Interviewer: The target is ribosome-binding factor A from Caldicellulosiruptor bescii: MQFERSDRVSEEIKKELSDIIQHDLKDPRLCAELISIVKVNMSKDLRHAKVYVSIFDKDKEKVETTMKALENAKPYIRREISRRISLRFTPEITFELDDSIEYGARISQILNQLNIPKEDENIEESEGEEEN

The starting antibody Fv is: VH: QVQLTESGPGLVAPSQSLSITCTVSGFSLIDYIVHWVRQPPGKGLEWLVVIFSFGKEEYNSALKSRLSISKDNSKSQVFLKMNSLQTDDTAMYYCARDANMAYWGQGTTLTVSS VL: DIELTQSPATLSVTPGDSVSLSCRASQSVSNDLHWYQQKSHESPRLLIKYATELESGIPSRFSGSGSGTDFTLSINSVETEDFGMYFCQQDNGASFTFGGGTKLEIK

Structure prediction before any mutation:
């Protein structure tokens, strides 16, 4: 598989962002049950990085608090990316919430409430009423 | 409204320590980063240190051995401590908010003199 | 550390002139370059953020351009309240470095 330079930088930023969030920030407001970087889309000129974040928690307030804590950490995150990746230009970072997992969970929940059989897809542990 | 106000001792003898306070209002220290910047009389601006919203600290490397920063979120205060003062530490000391330093205090003068 | 070199050190002009102030970085700072005005006995005031974005409340005669290592602050038709010191500052990499400043004074 061939990669564009922006694709390679996107993967490296994703890796380093995941590490920064998990090990460096140590902010109690990163309180959601699960926080993950879904993907990073770099612009072709390497000046802009759009970061899609999946935040899972039953408590919507914890999702909002976690997202705000990420935004408030952006100055630190920019400096750490600059140190770790050695880019000529540190890209502008934008966080966007990716709610596709939560949406899929809701659709599965609705199907379970209506007692409609689901096609067997993607999950050997989750059949019938379980979502994954 | 956002405000930052510096307070300090004004006059300190050489070899002593500086302790100055930035008191903020109109925002919470858990949400914003705060810098200390100084300006010797008739000279330019020198960045000293930043404390990030989550508490991480970064220092001017030339001064790191003499500086410390801390904050008390509940009192809305940021503290600068500088040890082993010399006469060339005489300056106006400012605190400022945001990475692009959009908000500044009025500054407090420190004179280091016998 | 990233060094910022501002030129000229002093610029003498008559009100109504248009001027450009230069800031050069020792290595790329992307667009993480900000411009401040400081009048006598006042705190610095942010004019331009991220190289080109005008701060709220700043007159439109101020503008910024550049990226990477070469940056320019432009003042179209200088007014008497514009005289004072101008500083650039970067927040890329390991520090928050200021330039040495340019004094804008009346001719």
């Amino acid at each position: 598989m061939q990669f564009e330079r922006s694709d390679r930088v996107s993967e490296e930023i994703k890796k380093e962002l995941s590490d920064i969030i998990q090990h460096d920030l140590k902010d109690p407001r990163l309180c959601a049950e699960l926080i993950s970087i879904v993907k990073v889309n770099m612009s072709k000129d390497l000046r802009h990085a759009k970061v899609y974040v999946s935040i899972f928690d039953k408590d919507k307030e914890k999702v909002e608090t976690t997202m705000k804590a990420l935004e408030n950490a952006k100055p630190y995150i920019r400096r750490e990316i600059s140190r770790r990746i050695s880019l000529r230009f540190t890209p502008e970072i934008t966080f966007e919430l990716d709610d596709s997992i939560e949406y899929g969970a809701r659709i599965s929940q609705i199907l379970n409430q209506l007692n409609i059989p689901k096609e067997d897809e993607n999950i050997e542990e989750s059949e019938g009423e379980e979502e994954n | 409204q956002v405000q930052l106000t510096e307070s300090g001792p004004g006059l300190v003898a050489p070899s002593q320590s500086l302790s100055i306070t930035c008191t903020v209002s109109g925002f919470s220290l858990i949400d914003y980063i705060v810098h200390w910047v100084r300006q010797p009389p008739g000279k330019g601006l020198e960045w000293l240190v930043v404390i990030f919203s989550f508490g991480k600290e970064e220092y001017n490397s030339a001064l790191k051995s003499r500086l410390s920063i801390s904050k008390d979120n509940s009192k809305s205060q940021v503290f600068l401590k500088m040890n082993s003062l010399q006469t060339d530490d005489t300056a106006m000391y400012y605190c400022a908010r945001d990475a692009n330093m959009a908000y500044w205090g009025q500054g407090t003068t420190l004179t280091v003199s016998s | 550390d990233i060094e910022l070199t501002q030129s000229p050190a002093t610029l003498s002009v008559t009100p109504g002139d248009s001027v450009s102030l230069s800031c050069r970085a020792s290595q790329s700072v992307s667009n993480d370059l900000h411009w401040y005005q400081q009048k006598s006995h006042e705190s610095p005031r942010l004019l331009i953020k991220y190289a080109t974005e005008l701060e709220s409340g700043i007159p439109s005669r101020f503008s910024g351009s550049g990226s990477g290592t070469d940056f320019t602050l432009s003042i179209n038709s200088v007014e008497t309240e514009d005289f004072g010191m101008y500083f650039c500052q970067q927040d890329n990499g390991a520090s928050f470095t200021f330039g040495g400043g340019t004094k804008l004074e009346i001719k």

Where do they meet?

Designer: Along the target's helical stretch from Asn72 to Arg83 and the loops around Arg29 and Phe89. Antibody residues carry HC or LC, for heavy or light chain, numbered sequentially along each; unlabelled residues are the target's. All structures and binding effects here are computed predictions, not experimental measurements.

Interviewer: Take HC E58P with LC S30T. HC Glu58 forms salt bridges with Arg79 and Arg83; LC Ser30 contacts Phe89 and Thr90.

Designer: The pair is predicted to diminish binding. No reliable pose emerges, perhaps because proline cannot pair with the arginines.

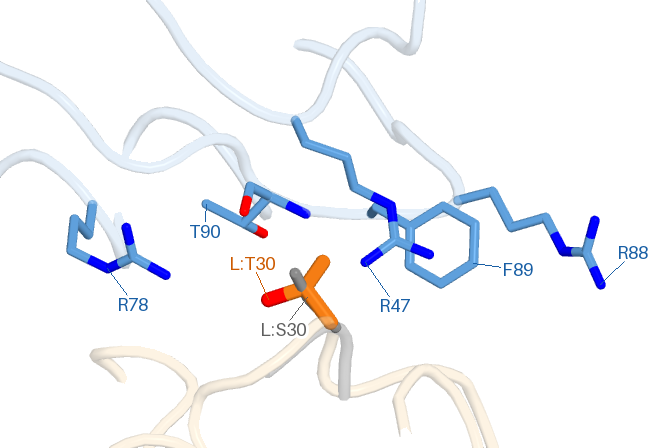
LC S30T near Phe89 and Thr90, with the old side chain gray, the new orange and target residues blue. Each close-up shows one of several predicted models, with close polar atoms joined by dashes; a bond that most other predictions lack is treated as absent in the text.

Interviewer: What about HC F54R and LC A94P? HC Phe54 rests against Leu25, Asp27, Ala73 and Tyr76; LC Ala94's backbone hydrogen-bonds to Arg79.

Designer: These are predicted to diminish binding, and the pose is uncertain. Arginine may suit that largely nonpolar patch poorly, and proline constrains the backbone.

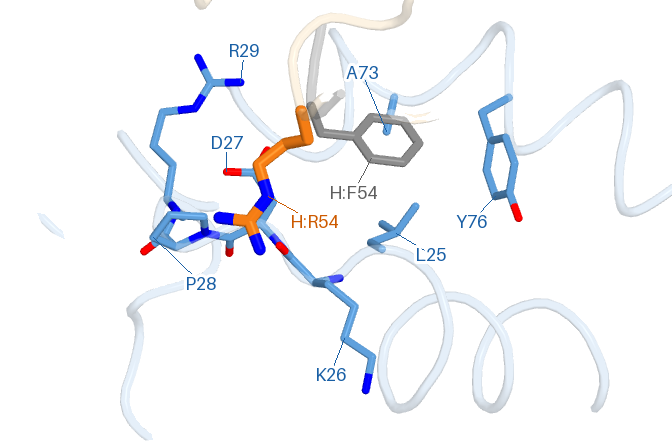
HC F54R among Leu25, Asp27 and Tyr76.

Interviewer: And LC N92S with LC A94K? LC Asn92 grazes Ser82 and Thr90, while LC Ala94 has that backbone bond.

Designer: This design is predicted to boost binding and becomes the running best. LC Ser92 hydrogen-bonds to Ser82, while LC Lys94 only brushes Arg79. The shorter serine may fit better, though neither mutation is isolated.

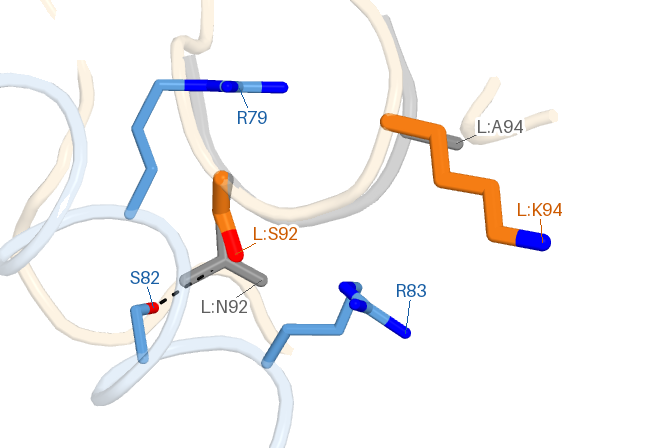
LC N92S and A94K near Arg79, Ser82 and Arg83.

Interviewer: From there, HC D31W and LC S30W? HC Asp31 engages Arg29 and Asn72; LC Ser30 now contacts Leu87 and Phe89.

Designer: They are predicted to diminish binding sharply, with no dependable pose. Bulky rings probably cannot replace these small polar contacts.

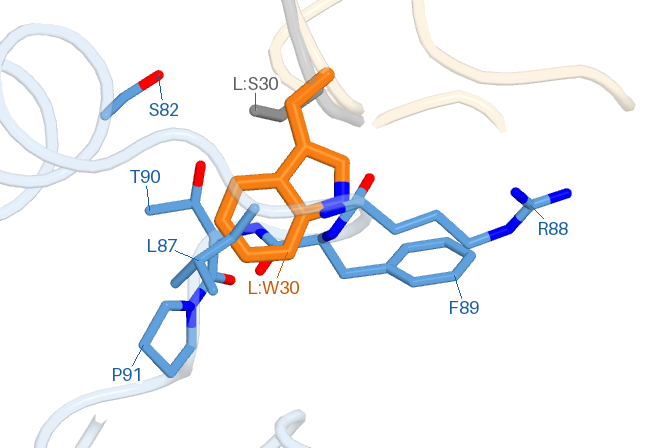
LC S30W near Leu87, Arg88 and Phe89.

Interviewer: Consider HC I30T with LC K94A. HC Ile30's backbone bonds to Arg29, and LC Lys94 skims Arg79.

Designer: The combination is predicted to diminish binding. HC Thr30 keeps its bond and LC Ala94 regains one to Arg79, but LC Asp32 loses one to Ser82. The contacts offer no clear explanation.

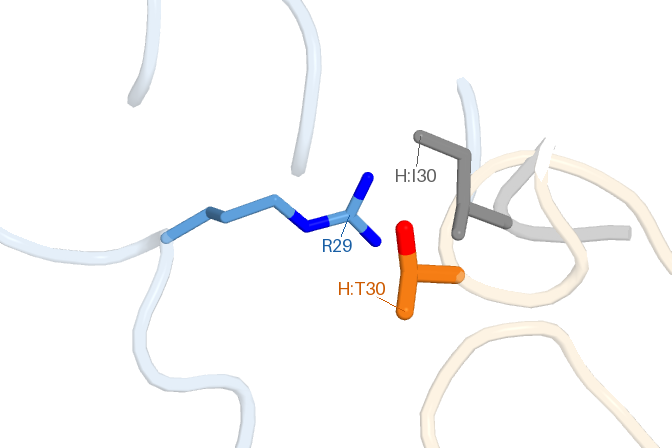
HC I30T beside Arg29.

Interviewer: How about HC S53A and LC G93W? HC Ser53 lightly touches Arg29 and Asn72; LC Gly93's backbone bonds to Arg79.

Designer: Together they are predicted to diminish binding greatly, leaving the pose unresolved. Tryptophan may lack room where glycine approaches the helix.

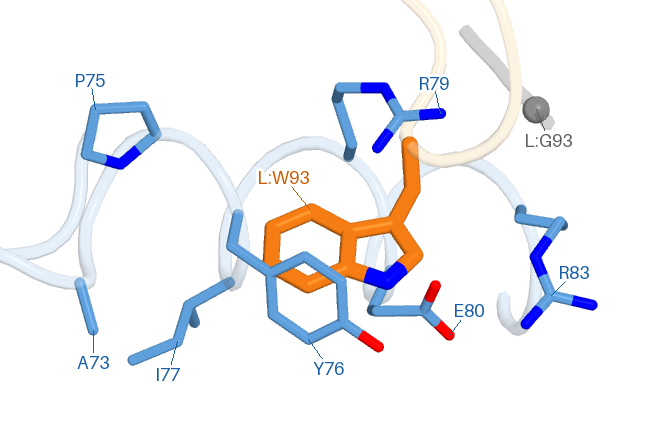
LC G93W near Tyr76, Arg79 and Glu80.

Interviewer: And LC S30Y with LC D32S? LC Ser30 contacts Leu87 and Phe89; LC Asp32 pairs with Arg78 and hydrogen-bonds to Ser82 and Thr90.

Designer: This too is predicted to diminish binding steeply. No trustworthy pose forms, plausibly through lost charge pairing, added bulk or both.

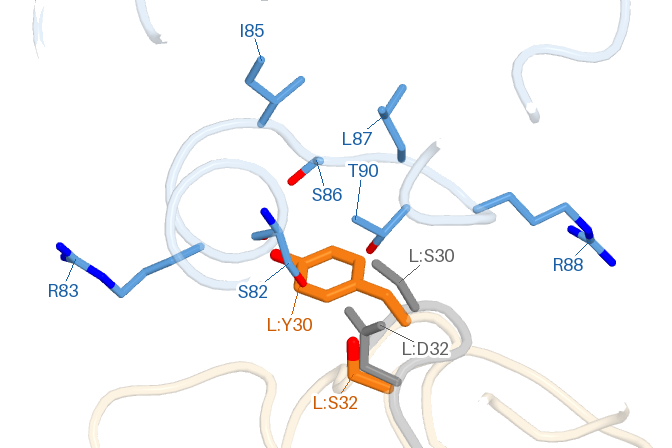
LC S30Y and D32S near Ser82, Leu87 and Thr90.

Interviewer: What of LC G93D and LC S95D? LC Gly93 bonds to Arg79, which LC Ser95 just grazes.

Designer: Despite the nearby arginines, they are predicted to diminish binding severely. The pose is uncertain; fitting this loop may matter more than complementary charge.

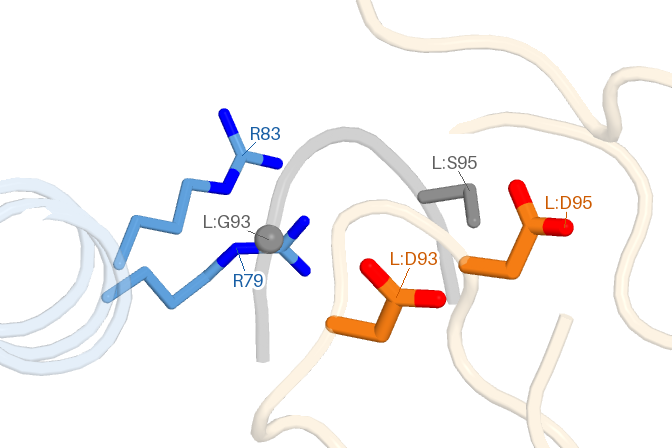
LC G93D and S95D near Arg79 and Arg83.

Interviewer: Take LC D91N and LC G93A. Both original residues hydrogen-bond to Arg79 through their backbones.

Designer: These are predicted to diminish binding, again without a reliable pose. Even a methyl group may disturb the glycine's fit, though the lost charge could contribute.

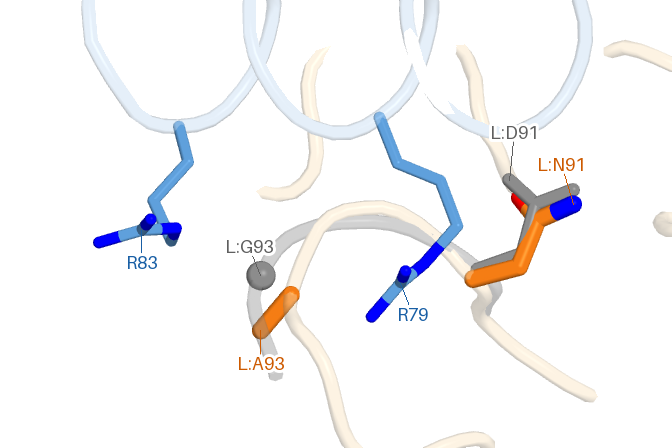
LC G93A and D91N near Arg79 and Arg83.

Interviewer: What about HC F52Y and LC F96M? HC Phe52 lies against Tyr76, and LC Phe96 against Arg79.

Designer: The pair is predicted to boost binding, making a new running best. Both keep their packing, and HC Tyr52 adds a hydrogen bond to Arg79. HC Ile33 gains Pro75 and HC Glu58 pairs with Arg83, though HC Lys56 loses a bond to Tyr76. The added hydroxyl plausibly helps, but methionine may too.

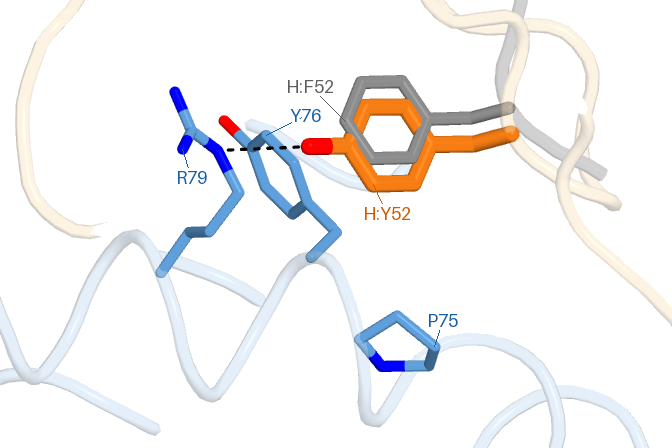
HC F52Y beside Pro75, Tyr76 and Arg79.

Interviewer: Then LC D91N with LC S92R? LC Asp91's backbone bonds to Arg79, and LC Ser92 bonds to Ser82.

Designer: Predicted binding is essentially unchanged, so the running best stays. LC Asn91 keeps the backbone bond and LC Arg92 contacts Ser82, while HC Tyr52's bond to Arg79 and some other contacts disappear. Tolerance of asparagine here casts suspicion on LC G93A earlier.

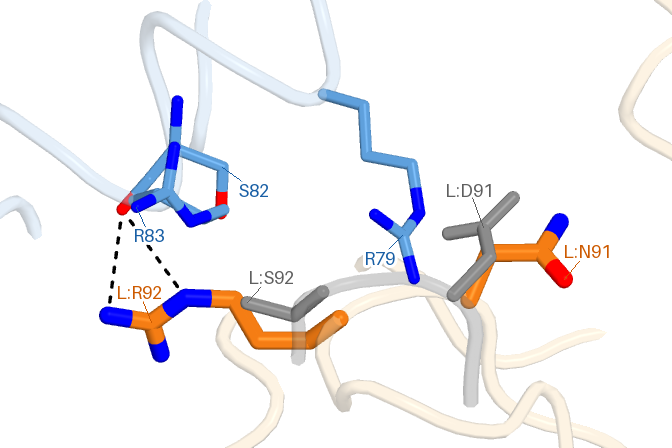
LC S92R and D91N near Arg79 and Ser82.

Interviewer: And HC D31I with LC S95D? HC Asp31 hydrogen-bonds to Asn72; LC Ser95 has no lasting contact.

Designer: They are predicted to diminish binding markedly. The antibody shifts, HC Ile31 meets Thr65 and Lys68, and bonds to Arg29 and Asn72 vanish. LC Asp95 finds no steady partner. Losing a polar anchor may allow the slide.

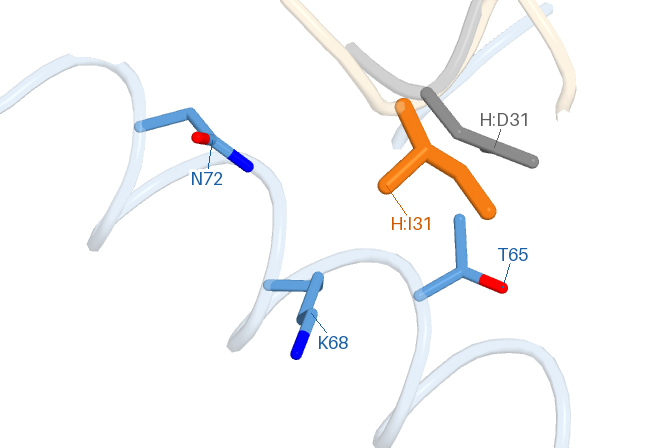
HC D31I near Thr65, Lys68 and Asn72.

Interviewer: Consider HC F54Q and LC Y50F. HC Phe54 covers Leu25, Asp27 and Tyr76; LC Tyr50 leans on Arg78.

Designer: This design is predicted to diminish binding heavily and yields no credible pose. Glutamine probably cannot reproduce the ring's packing, though the missing LC hydroxyl may also matter.

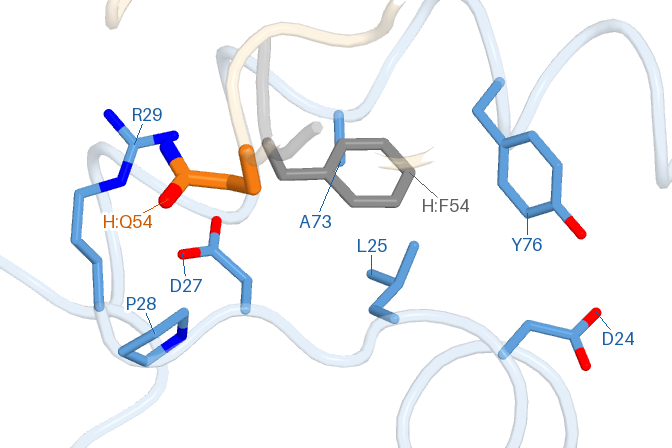
HC F54Q near Leu25, Asp27 and Tyr76.

Interviewer: What about HC F54T with LC D91I, at that same patch and the backbone bond to Arg79?

Designer: Again the mutations are predicted to diminish binding sharply, with the pose unsettled. Every HC Phe54 replacement so far accompanies a loss, suggesting the ring matters, although each has a partner mutation.

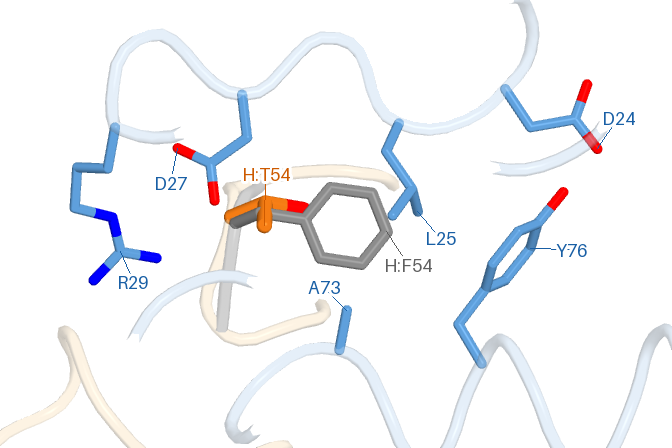
HC F54T near Leu25, Ala73 and Tyr76.

Interviewer: And HC I30T with LC S30N? HC Ile30's backbone bonds to Arg29; LC Ser30 bonds to Leu87's backbone and touches Phe89.

Designer: These are predicted to boost binding, and the design becomes the running best. LC Asn30 hydrogen-bonds to Thr90 and the backbones of Ile85 and Leu87, while HC Thr30's backbone switches to Asn72. LC Asn31 gains a backbone bond with Arg88 and LC Lys94 meets Arg83, which HC Glu58 releases. Asparagine's amide, both donor and acceptor, likely suits this loop, though its effect is not isolated.

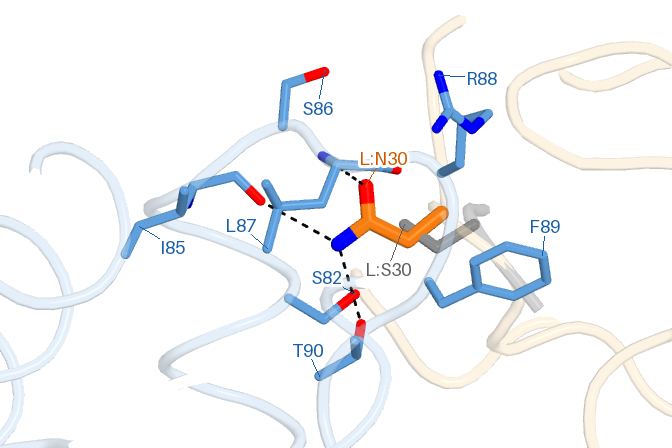
LC S30N beside Ile85, Leu87 and Thr90.

Interviewer: How about HC Y52D and HC K56N? Both original residues rest on Tyr76, and HC Tyr52 bonds to Arg79.

Designer: They are predicted to diminish binding substantially. No convincing pose remains, probably because shorter polar side chains cannot cover Tyr76.

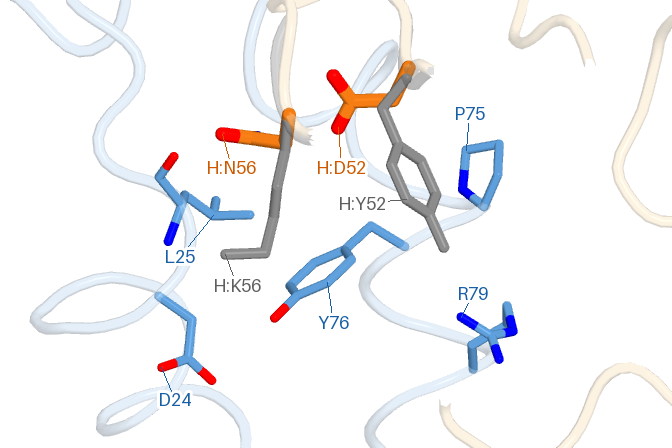
HC Y52D and K56N near Tyr76 and Arg79.

Interviewer: And LC S28D with LC N30G? LC Ser28 brushes Ser86; LC Asn30 bonds to Ile85, Leu87 and Thr90.

Designer: The pair is predicted to diminish binding greatly. LC Asp28 only grazes Arg88, and LC Gly30 skims Arg88 and Phe89. Neighbouring backbone bonds to Arg88 and Ser82 also go, suggesting the asparagine helps organize this region.

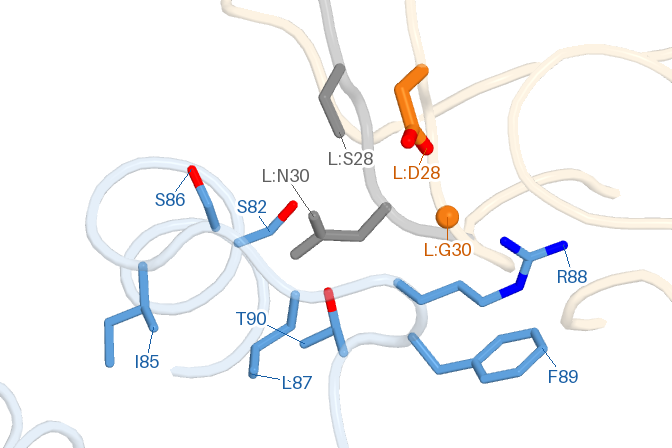
LC N30G and S28D near Ile85, Leu87 and Arg88.

Interviewer: Which design is best overall?

Designer: The one carrying HC I30T and F52Y with LC S30N, N92S, A94K and F96M. It is predicted to boost binding greatly over the start, with moderate confidence in its interface: VH: QVQLTESGPGLVAPSQSLSITCTVSGFSLTDYIVHWVRQPPGKGLEWLVVIYSFGKEEYNSALKSRLSISKDNSKSQVFLKMNSLQTDDTAMYYCARDANMAYWGQGTTLTVSS VL: DIELTQSPATLSVTPGDSVSLSCRASQSVNNDLHWYQQKSHESPRLLIKYATELESGIPSRFSGSGSGTDFTLSINSVETEDFGMYFCQQDSGKSMTFGGGTKLEIK

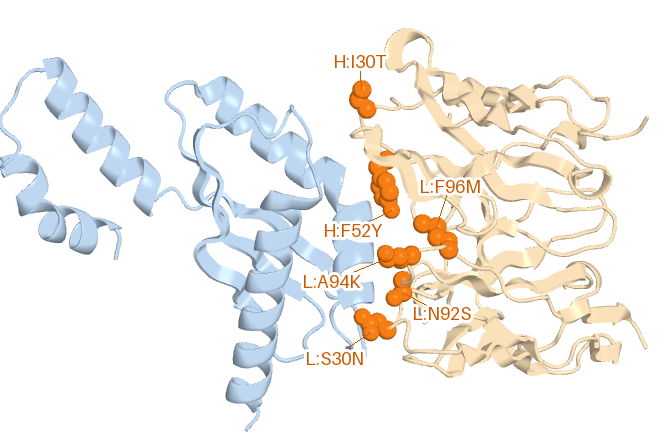
The final complex, target pale blue and antibody pale orange, with changed side chains as orange spheres.

Interviewer: What does this target want from a binder?

Designer: The predictions favor aromatic rings at HC 52 and 54 around Tyr76, with tyrosine at HC 52 also reaching Arg79. They favor aspartate at HC 31 for Asn72 and at LC 32 for Arg78, and glutamate at HC 58 for Arg79. Glycine at LC 93 appears to suit the close backbone approach to Arg79, and asparagine at LC 30 suits the Ile85 to Thr90 loop.

With the caution that mutations always come in pairs, they disfavor losing those rings or acids, putting large aromatics or glycine at LC 30, enlarging LC 93, and adding aspartate at LC 95 merely because arginines lie nearby.